Holo-[acyl-carrier-protein] synthase, here from Bacillota, activates acyl carrier protein by attaching a phosphopantetheine arm. The site considered is largely helical, mixing charged side chains with exposed nonpolar surface, and the binder is a 119-residue nanobody.

Target sequence: MCYGEIMVLGIGIDIIEIARVERALERRGRLLERLFTSQEIAYCMDRGRPGASLAARFAAKEAVRKACSSVFPGEVLPWLHIEISMDNGRPMVNLLGNTALKADRNGIREVLVSLSHSREYACASALVLGDKV

Starting nanobody: QVQLQESGGGLVQPGGSLRLSCAASGFTFDDSLMNWVRQAPEKGLEWVSTIFPSGDGTYYKDSVKGRFTVSRDNAKNTLYLQMNSLKPEDAAQYYCATFSFSRGYIQYRGQGTQVTVSS

Predicted complex (target, then binder):
Amino acid sequence: MCYGEIMVLGIGIDIIEIARVERALERRGRLLERLFTSQEIAYCMDRGRPGASLAARFAAKEAVRKACSSVFPGEVLPWLHIEISMDNGRPMVNLLGNTALKADRNGIREVLVSLSHSREYACASALVLGDKV
Amino acid sequence: QVQLQESGGGLVQPGGSLRLSCAASGFTFDDSLMNWVRQAPEKGLEWVSTIFPSGDGTYYKDSVKGRFTVSRDNAKNTLYLQMNSLKPEDAAQYYCATFSFSRGYIQYRGQGTQVTVSS
């Protein structure tokens, strides 16, 4: 055991075409609330390109799912249990509901995320950090 | 041709109420996400509220949540914003708006209606 050591338990990355997300949201009026929390929607709708901001968060949720797959084998994390929030311009991951309880029980201490977008694509990466078990 | 016309603005005291209306034509209103946005003098546009085509999904900026209610009447092609417990910081020109997720910004908006809050 390494004293005070935090381990990378998983890594994930995702890239998505912004237009795909935008078309899906325009075509299905209720999809927005099935994928995103009200806090995420409020933040993104107040941005200059709401669709790009939402696409980046979708990519972030996918990256988090991928990063968590080694910790939760065979489980699909609900979209609404992965909330991307902002703290002084820095994106943060909040694991919610039963997923938060499972994360704690499996030694997850933090999920880090970085997300970005260009004109056409959004991407995100995620790191799951936790205690060596 | 897309047309949006806001009405119902005016002068109220702090704590007062107003109901804004937006008459829409020239597009398939009942298939559109609709928005309220506002602009105070020398400031950018600020998103206030969004409502889904069916009227069931509604979303609000945090500072107005619990005080404002967006609704729509698809039979009348009309969007509404009920504003209660108005504060001085709510004073602005209010617009109803469409936007295109595919273009990432507001596509159309009306001329706006002025809301003034003063004691």

Numbering runs sequentially along each chain rather than by an antibody scheme. Initially, CDR3 residue Phe101 lies among target Glu22, Leu25, Glu26, Met45, Gly51 and Leu54, while CDR2 meets target Gly29, Arg30, Leu32, Glu33 and Ile41. Framework Trp47 covers target Ala42, Met45 and Asp46, with framework Lys61 salt-bridged to that aspartate. All structures and effects on binding are computed, not measured.

## Mutant 1

Ile106→Lys in CDR3 ranks worse than the starting design, the first reference. The isoleucine makes no stable target contact and the mutant cannot be placed reliably, so the contacts offer no explanation.

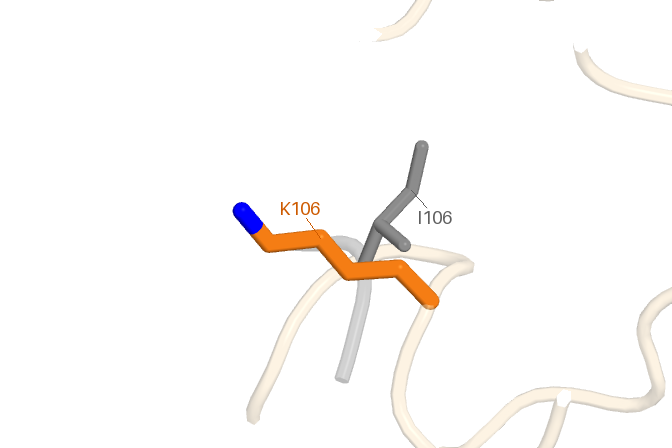
Ile106→Lys, with the old side chain gray and the new one orange; target residues, blue in close-ups, are here too distant to draw. These views use one predicted model apiece and draw its polar contacts as dashes; a bond that most other predictions lack is treated as absent in the text.

## Mutant 2

Thr50→Leu in CDR2 with Phe101→His in CDR3 gives a predicted loss. Binder Thr50 only grazes target Met45, whereas Phe101 packs extensively against a partly nonpolar patch that histidine may suit less well. The mutant's pose is uncertain, however, and neither mutation is tested alone.

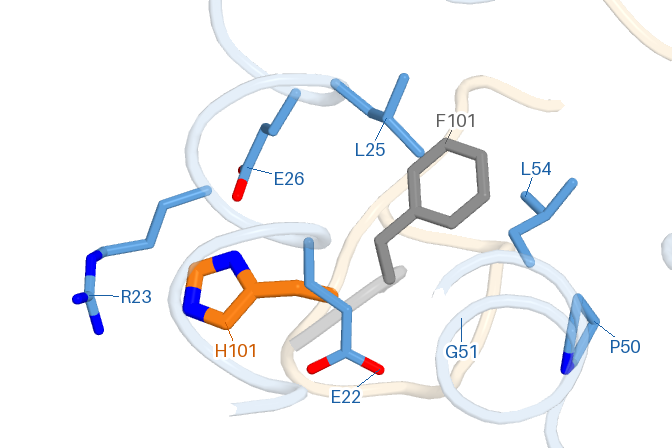
Phe101→His, with target residues including Glu22, Leu25, Glu26 and Leu54.

## Mutant 3

Asp56→Gln in CDR2 leaves predicted binding essentially unchanged. The neutral amide gives up a salt bridge to target Arg30 and finds no lasting replacement, suggesting that this ion pair contributes little in the starting design.

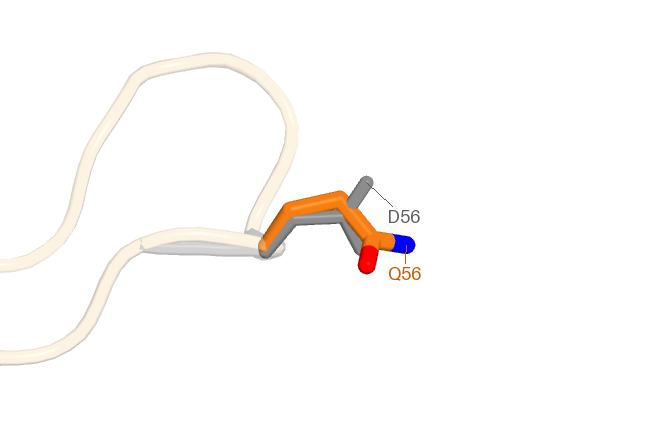
Asp56→Gln, with the old binder overlaid on the new pose and no target residue near enough to draw.

## Mutant 4

Ser102→Thr in CDR3 brings a large predicted gain and becomes the reference. Threonine keeps the backbone hydrogen bond to target Glu26 and adds packing against target Glu22, Arg23 and Glu26, plausibly through its extra methyl group. The pose also shifts, bringing binder Tyr59 against target Leu32 and the Gly29 backbone, so the benefit may not be wholly local.

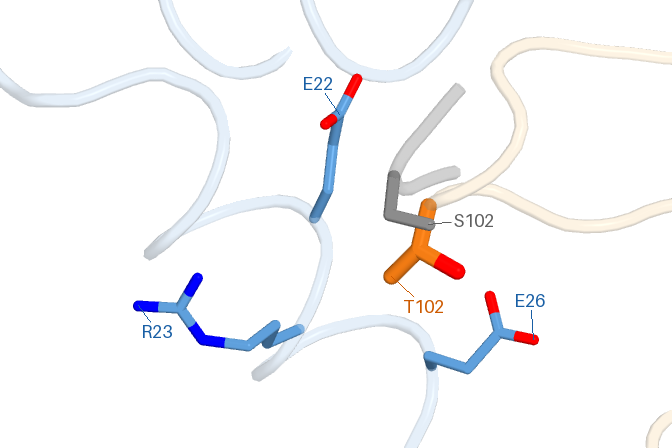
Ser102→Thr beside target Glu22, Arg23 and Glu26.

## Mutant 5

Phe52→Ile in CDR2 is predicted to diminish binding. The ring rests on target Gly29 and Leu32, while the smaller isoleucine meets target Glu33 in a shifted pose. Binder Tyr59 loses its newly acquired contacts, which may contribute to the decline.

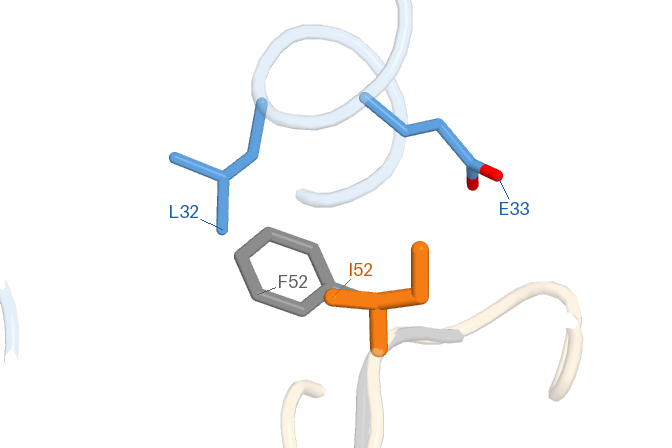
Phe52→Ile near target Leu32 and Glu33, with the old binder overlaid on the new pose.

## Mutant 6

With Phe99→Met in CDR3, the design ranks worse. Phenylalanine spans target Met45 and Pro50, but methionine retains only the former. A flexible chain may cover this surface less effectively than a flat ring.

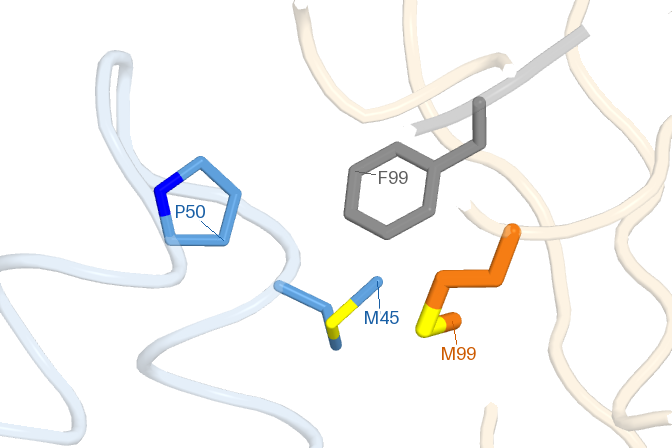
Phe99→Met beside target Met45 and Pro50.

## Mutant 7

Phe99→Tyr yields a predicted loss. The ring still meets target Met45 and Pro50, but the binder moves and its Trp47 loses packing with target Ala42 and Met45. Accommodating the hydroxyl thus appears to cost framework contacts.

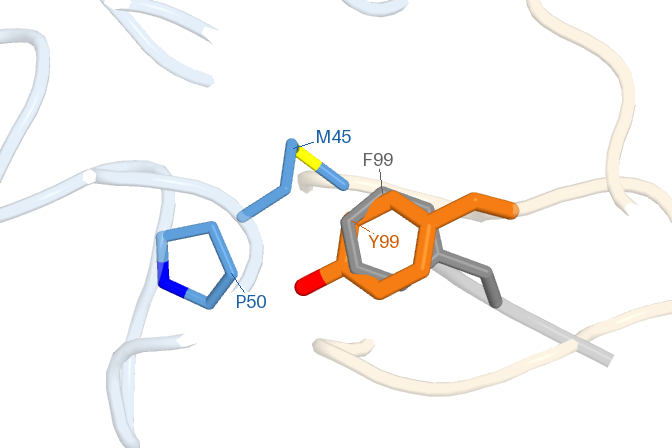
Phe99→Tyr beside target Met45 and Pro50.

## Mutant 8

Leu33→Ser in CDR1 ranks worse. Leucine leans on target Glu26, whereas serine has no persistent partner, and binder Phe99 parts from target Pro50. This position probably needs bulk to reach the target.

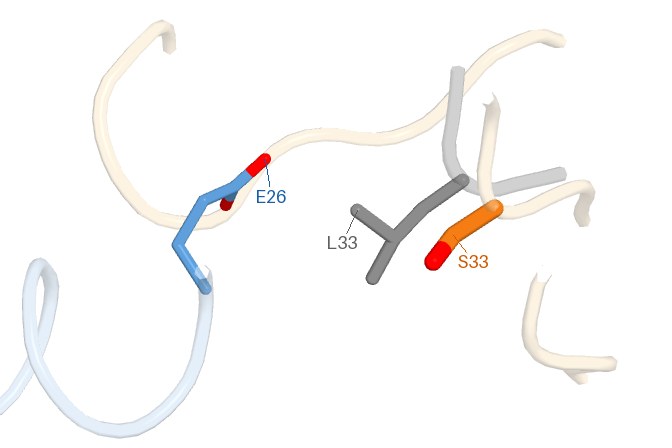
Leu33→Ser near target Glu26.

## Mutant 9

Together, Ser100→Arg and Thr102→Lys in CDR3 cause a large predicted loss. In the reference, Ser100 hydrogen-bonds to target Glu26 and Thr102 packs on the same helix; the mutant has no dependable pose. The long cationic chains may fit poorly despite the nearby glutamates, though their effects cannot be separated.

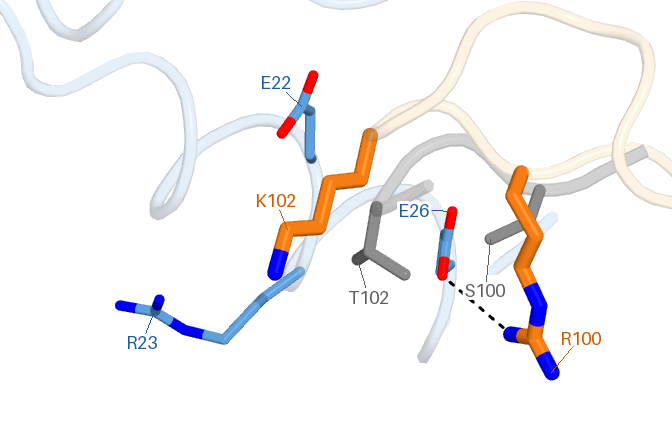
Ser100→Arg and Thr102→Lys with target Glu22, Arg23 and Glu26.

## Mutant 10

Leu33→Trp in CDR1 with Arg103→Ala in CDR3 is predicted to boost binding, and both enter the reference. Tryptophan trades leucine's contact with target Glu26 for Gly29 and Leu32, where glycine's lack of a side chain may make room for the indole. Binder Asp56 gains a salt bridge to target Arg30, and binder Tyr59 a hydrogen bond to target Glu33. Position 103 has no stable contact before or after, but the gain cannot be assigned to either mutation alone.

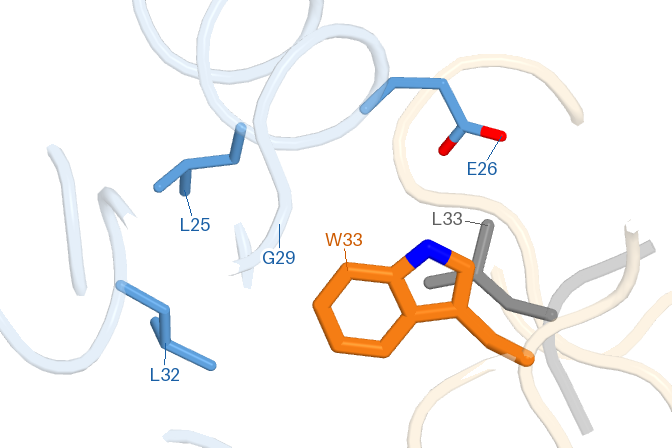
Leu33→Trp among target Leu25, Glu26, Gly29 and Leu32.

## Mutant 11

Tyr105→Ser in CDR3 ranks far worse. Tyrosine lies against target Glu22, Arg49, Pro50 and Gly51, hydrogen-bonding to Glu22 and the Gly51 backbone. Serine keeps none of these contacts, presumably because the ring supplies both the packing surface and the hydroxyl's reach.

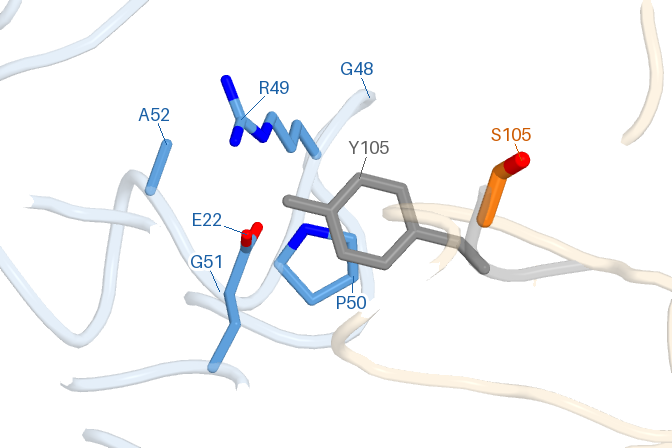
Tyr105→Ser with target Glu22 and Gly48 through Ala52.

## Mutant 12

A predicted loss follows Asp56→Asn. The salt bridge to target Arg30 dwindles to a glancing contact, and binder Tyr105 leaves target Gly51. Since glutamine is tolerated in the starting design, any value of this charge seems to depend on context.

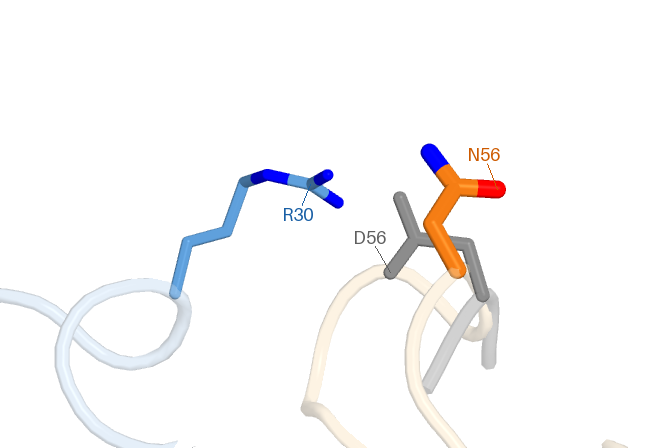
Asp56→Asn near target Arg30.

## Mutant 13

Ser100→His is predicted to diminish binding sharply. Histidine preserves the hydrogen bond to target Glu26 and even adds packing, but binder Tyr105 loses its bond to target Glu22 and its packing on target Arg49. The larger residue may disturb the surrounding loop.

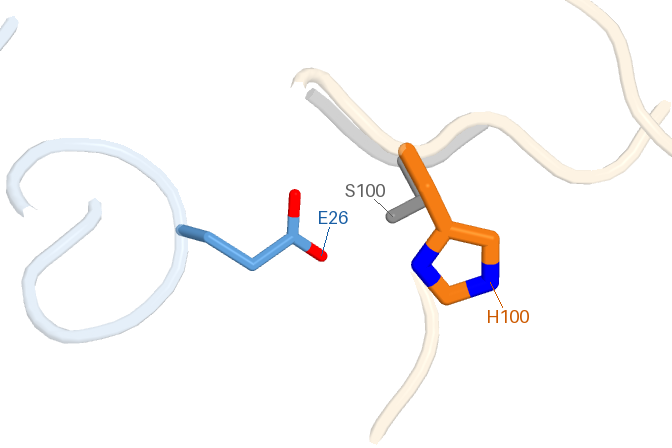
Ser100→His beside target Glu26.

## Mutant 14

Ser100→Lys ranks far worse. Lysine lies against target Glu26 without serine's hydrogen bond, and binder Tyr105 loses its bonds to target Glu22 and Gly51. Complementary charge apparently cannot compensate for poor fit.

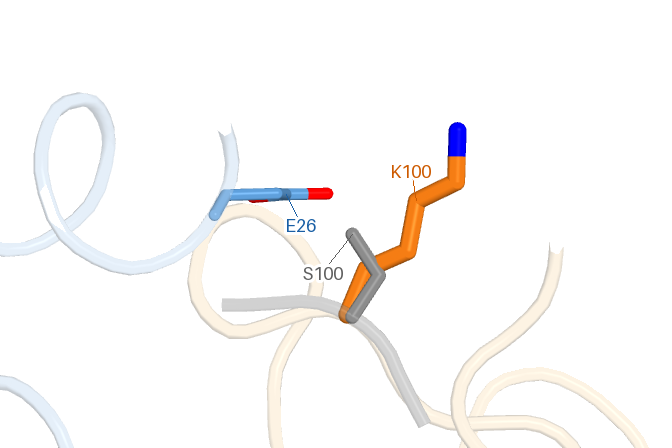
Ser100→Lys beside target Glu26.

## Mutant 15

Combining Thr50→Val with Ser100→Thr produces a large predicted loss. Valine packs more fully on target Met45, but Thr100 only brushes target Glu26, and binder Thr102 loses its packing along that helix. Branching at position 100 may be disruptive, although this pair does not isolate it.

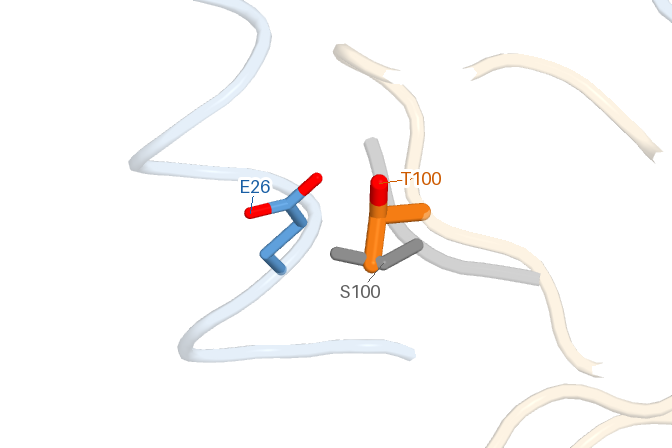
Ser100→Thr beside target Glu26.

## Mutant 16

Phe52→Ile, now made alongside binder Trp33 and Ala103, ranks better and becomes the reference. Both side chains contact target Gly29 and Arg30, while binder Tyr59 gains packing on target Glu33, and binder Phe101 on target Met45. The contrast with mutant 5 may arise because Trp33 now covers target Leu32, relieving position 52 of that role.

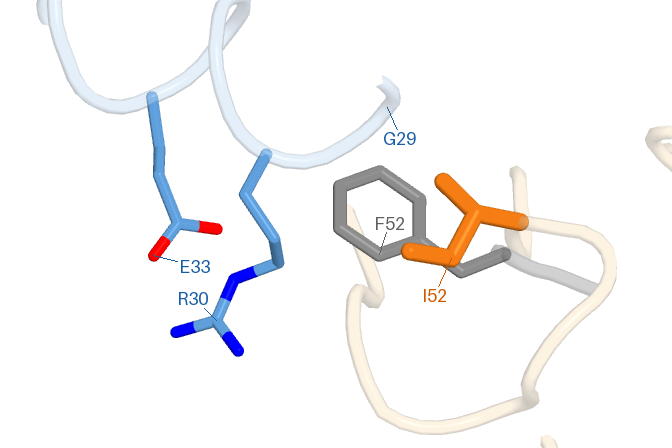
Phe52→Ile with target Gly29, Arg30 and Glu33.

## Mutant 17

Ile52→Asn gives a predicted gain and is carried forward. Packing on target Gly29 and Arg30 gives way to packing and a hydrogen bond with target Glu33, whose carboxylate is a natural partner for an amide donor. Binder Trp33 also gains a hydrogen bond to the target Gly29 backbone, which may add to the benefit.

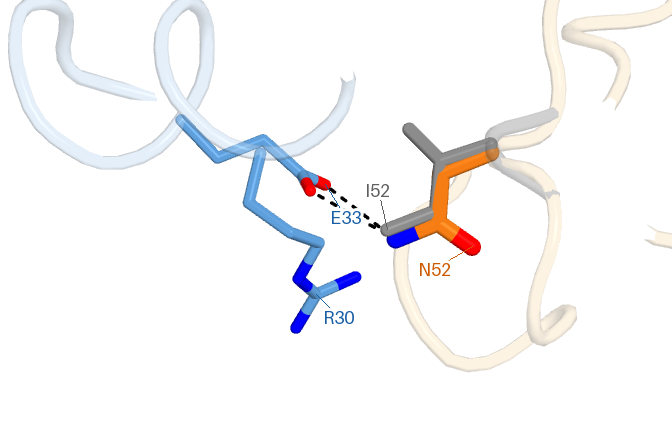
Ile52→Asn near target Arg30 and Glu33, with the old binder overlaid on the new pose.

## Mutant 18

Tyr59→Lys in CDR2 ranks far worse. Tyrosine hydrogen-bonds to target Glu33 and packs against Glu33, Ser38 and Ile41, whereas lysine scarcely reaches target Ala42. The pose changes and binder Trp47 loses its packing, suggesting that the tyrosine helps seat the framework.

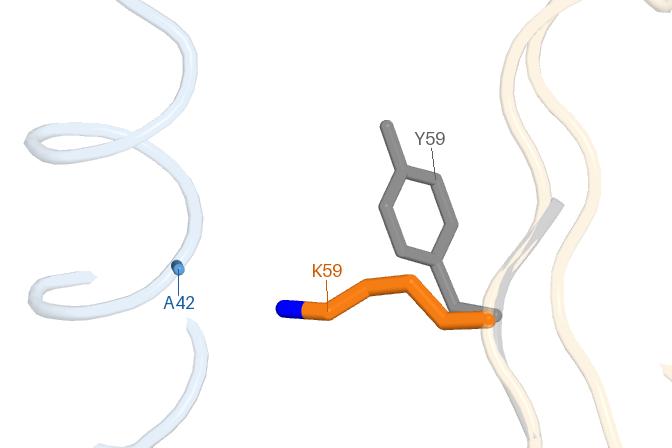
Tyr59→Lys near target Ala42, with the old binder overlaid on the new pose.

## Preferences of the site

Mutant 17 is the best design overall and ranks far better than the start. Its confidently modelled complex carries Leu33→Trp, Phe52→Asn, Ser102→Thr and Arg103→Ala.

Final nanobody: QVQLQESGGGLVQPGGSLRLSCAASGFTFDDSWMNWVRQAPEKGLEWVSTINPSGDGTYYKDSVKGRFTVSRDNAKNTLYLQMNSLKPEDAAQYYCATFSFTAGYIQYRGQGTQVTVSS

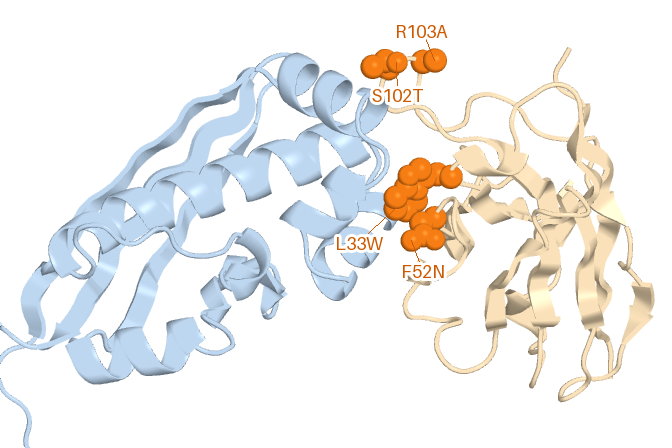
The final complex, with the target pale blue, the binder pale orange and side chains that differ from the start as orange spheres.

Against the target helix bearing Glu22 and Glu26, the predictions favor a closely fitted CDR3: a small hydrogen-bonding serine at 100 and threonine at 102, flanking the well-packed Phe101. Binder position 99 prefers phenylalanine over methionine or tyrosine beside target Met45. Binder Tyr59 and Tyr105 each combine ring packing with hydrogen bonding, while framework Trp47 and Lys61 engage the region around target Asp46. Near target Gly29, Leu32 and Glu33, the favored arrangement is a bulky residue at binder position 33 and, with tryptophan there, an amide at 52.

The predictions disfavor enlarging binder Ser100, giving up either contacting tyrosine, or adding long cationic side chains merely because the target is locally acidic. Preferences at binder position 52, and perhaps 56, depend on the rest of the design and merit reassessment whenever neighboring residues change.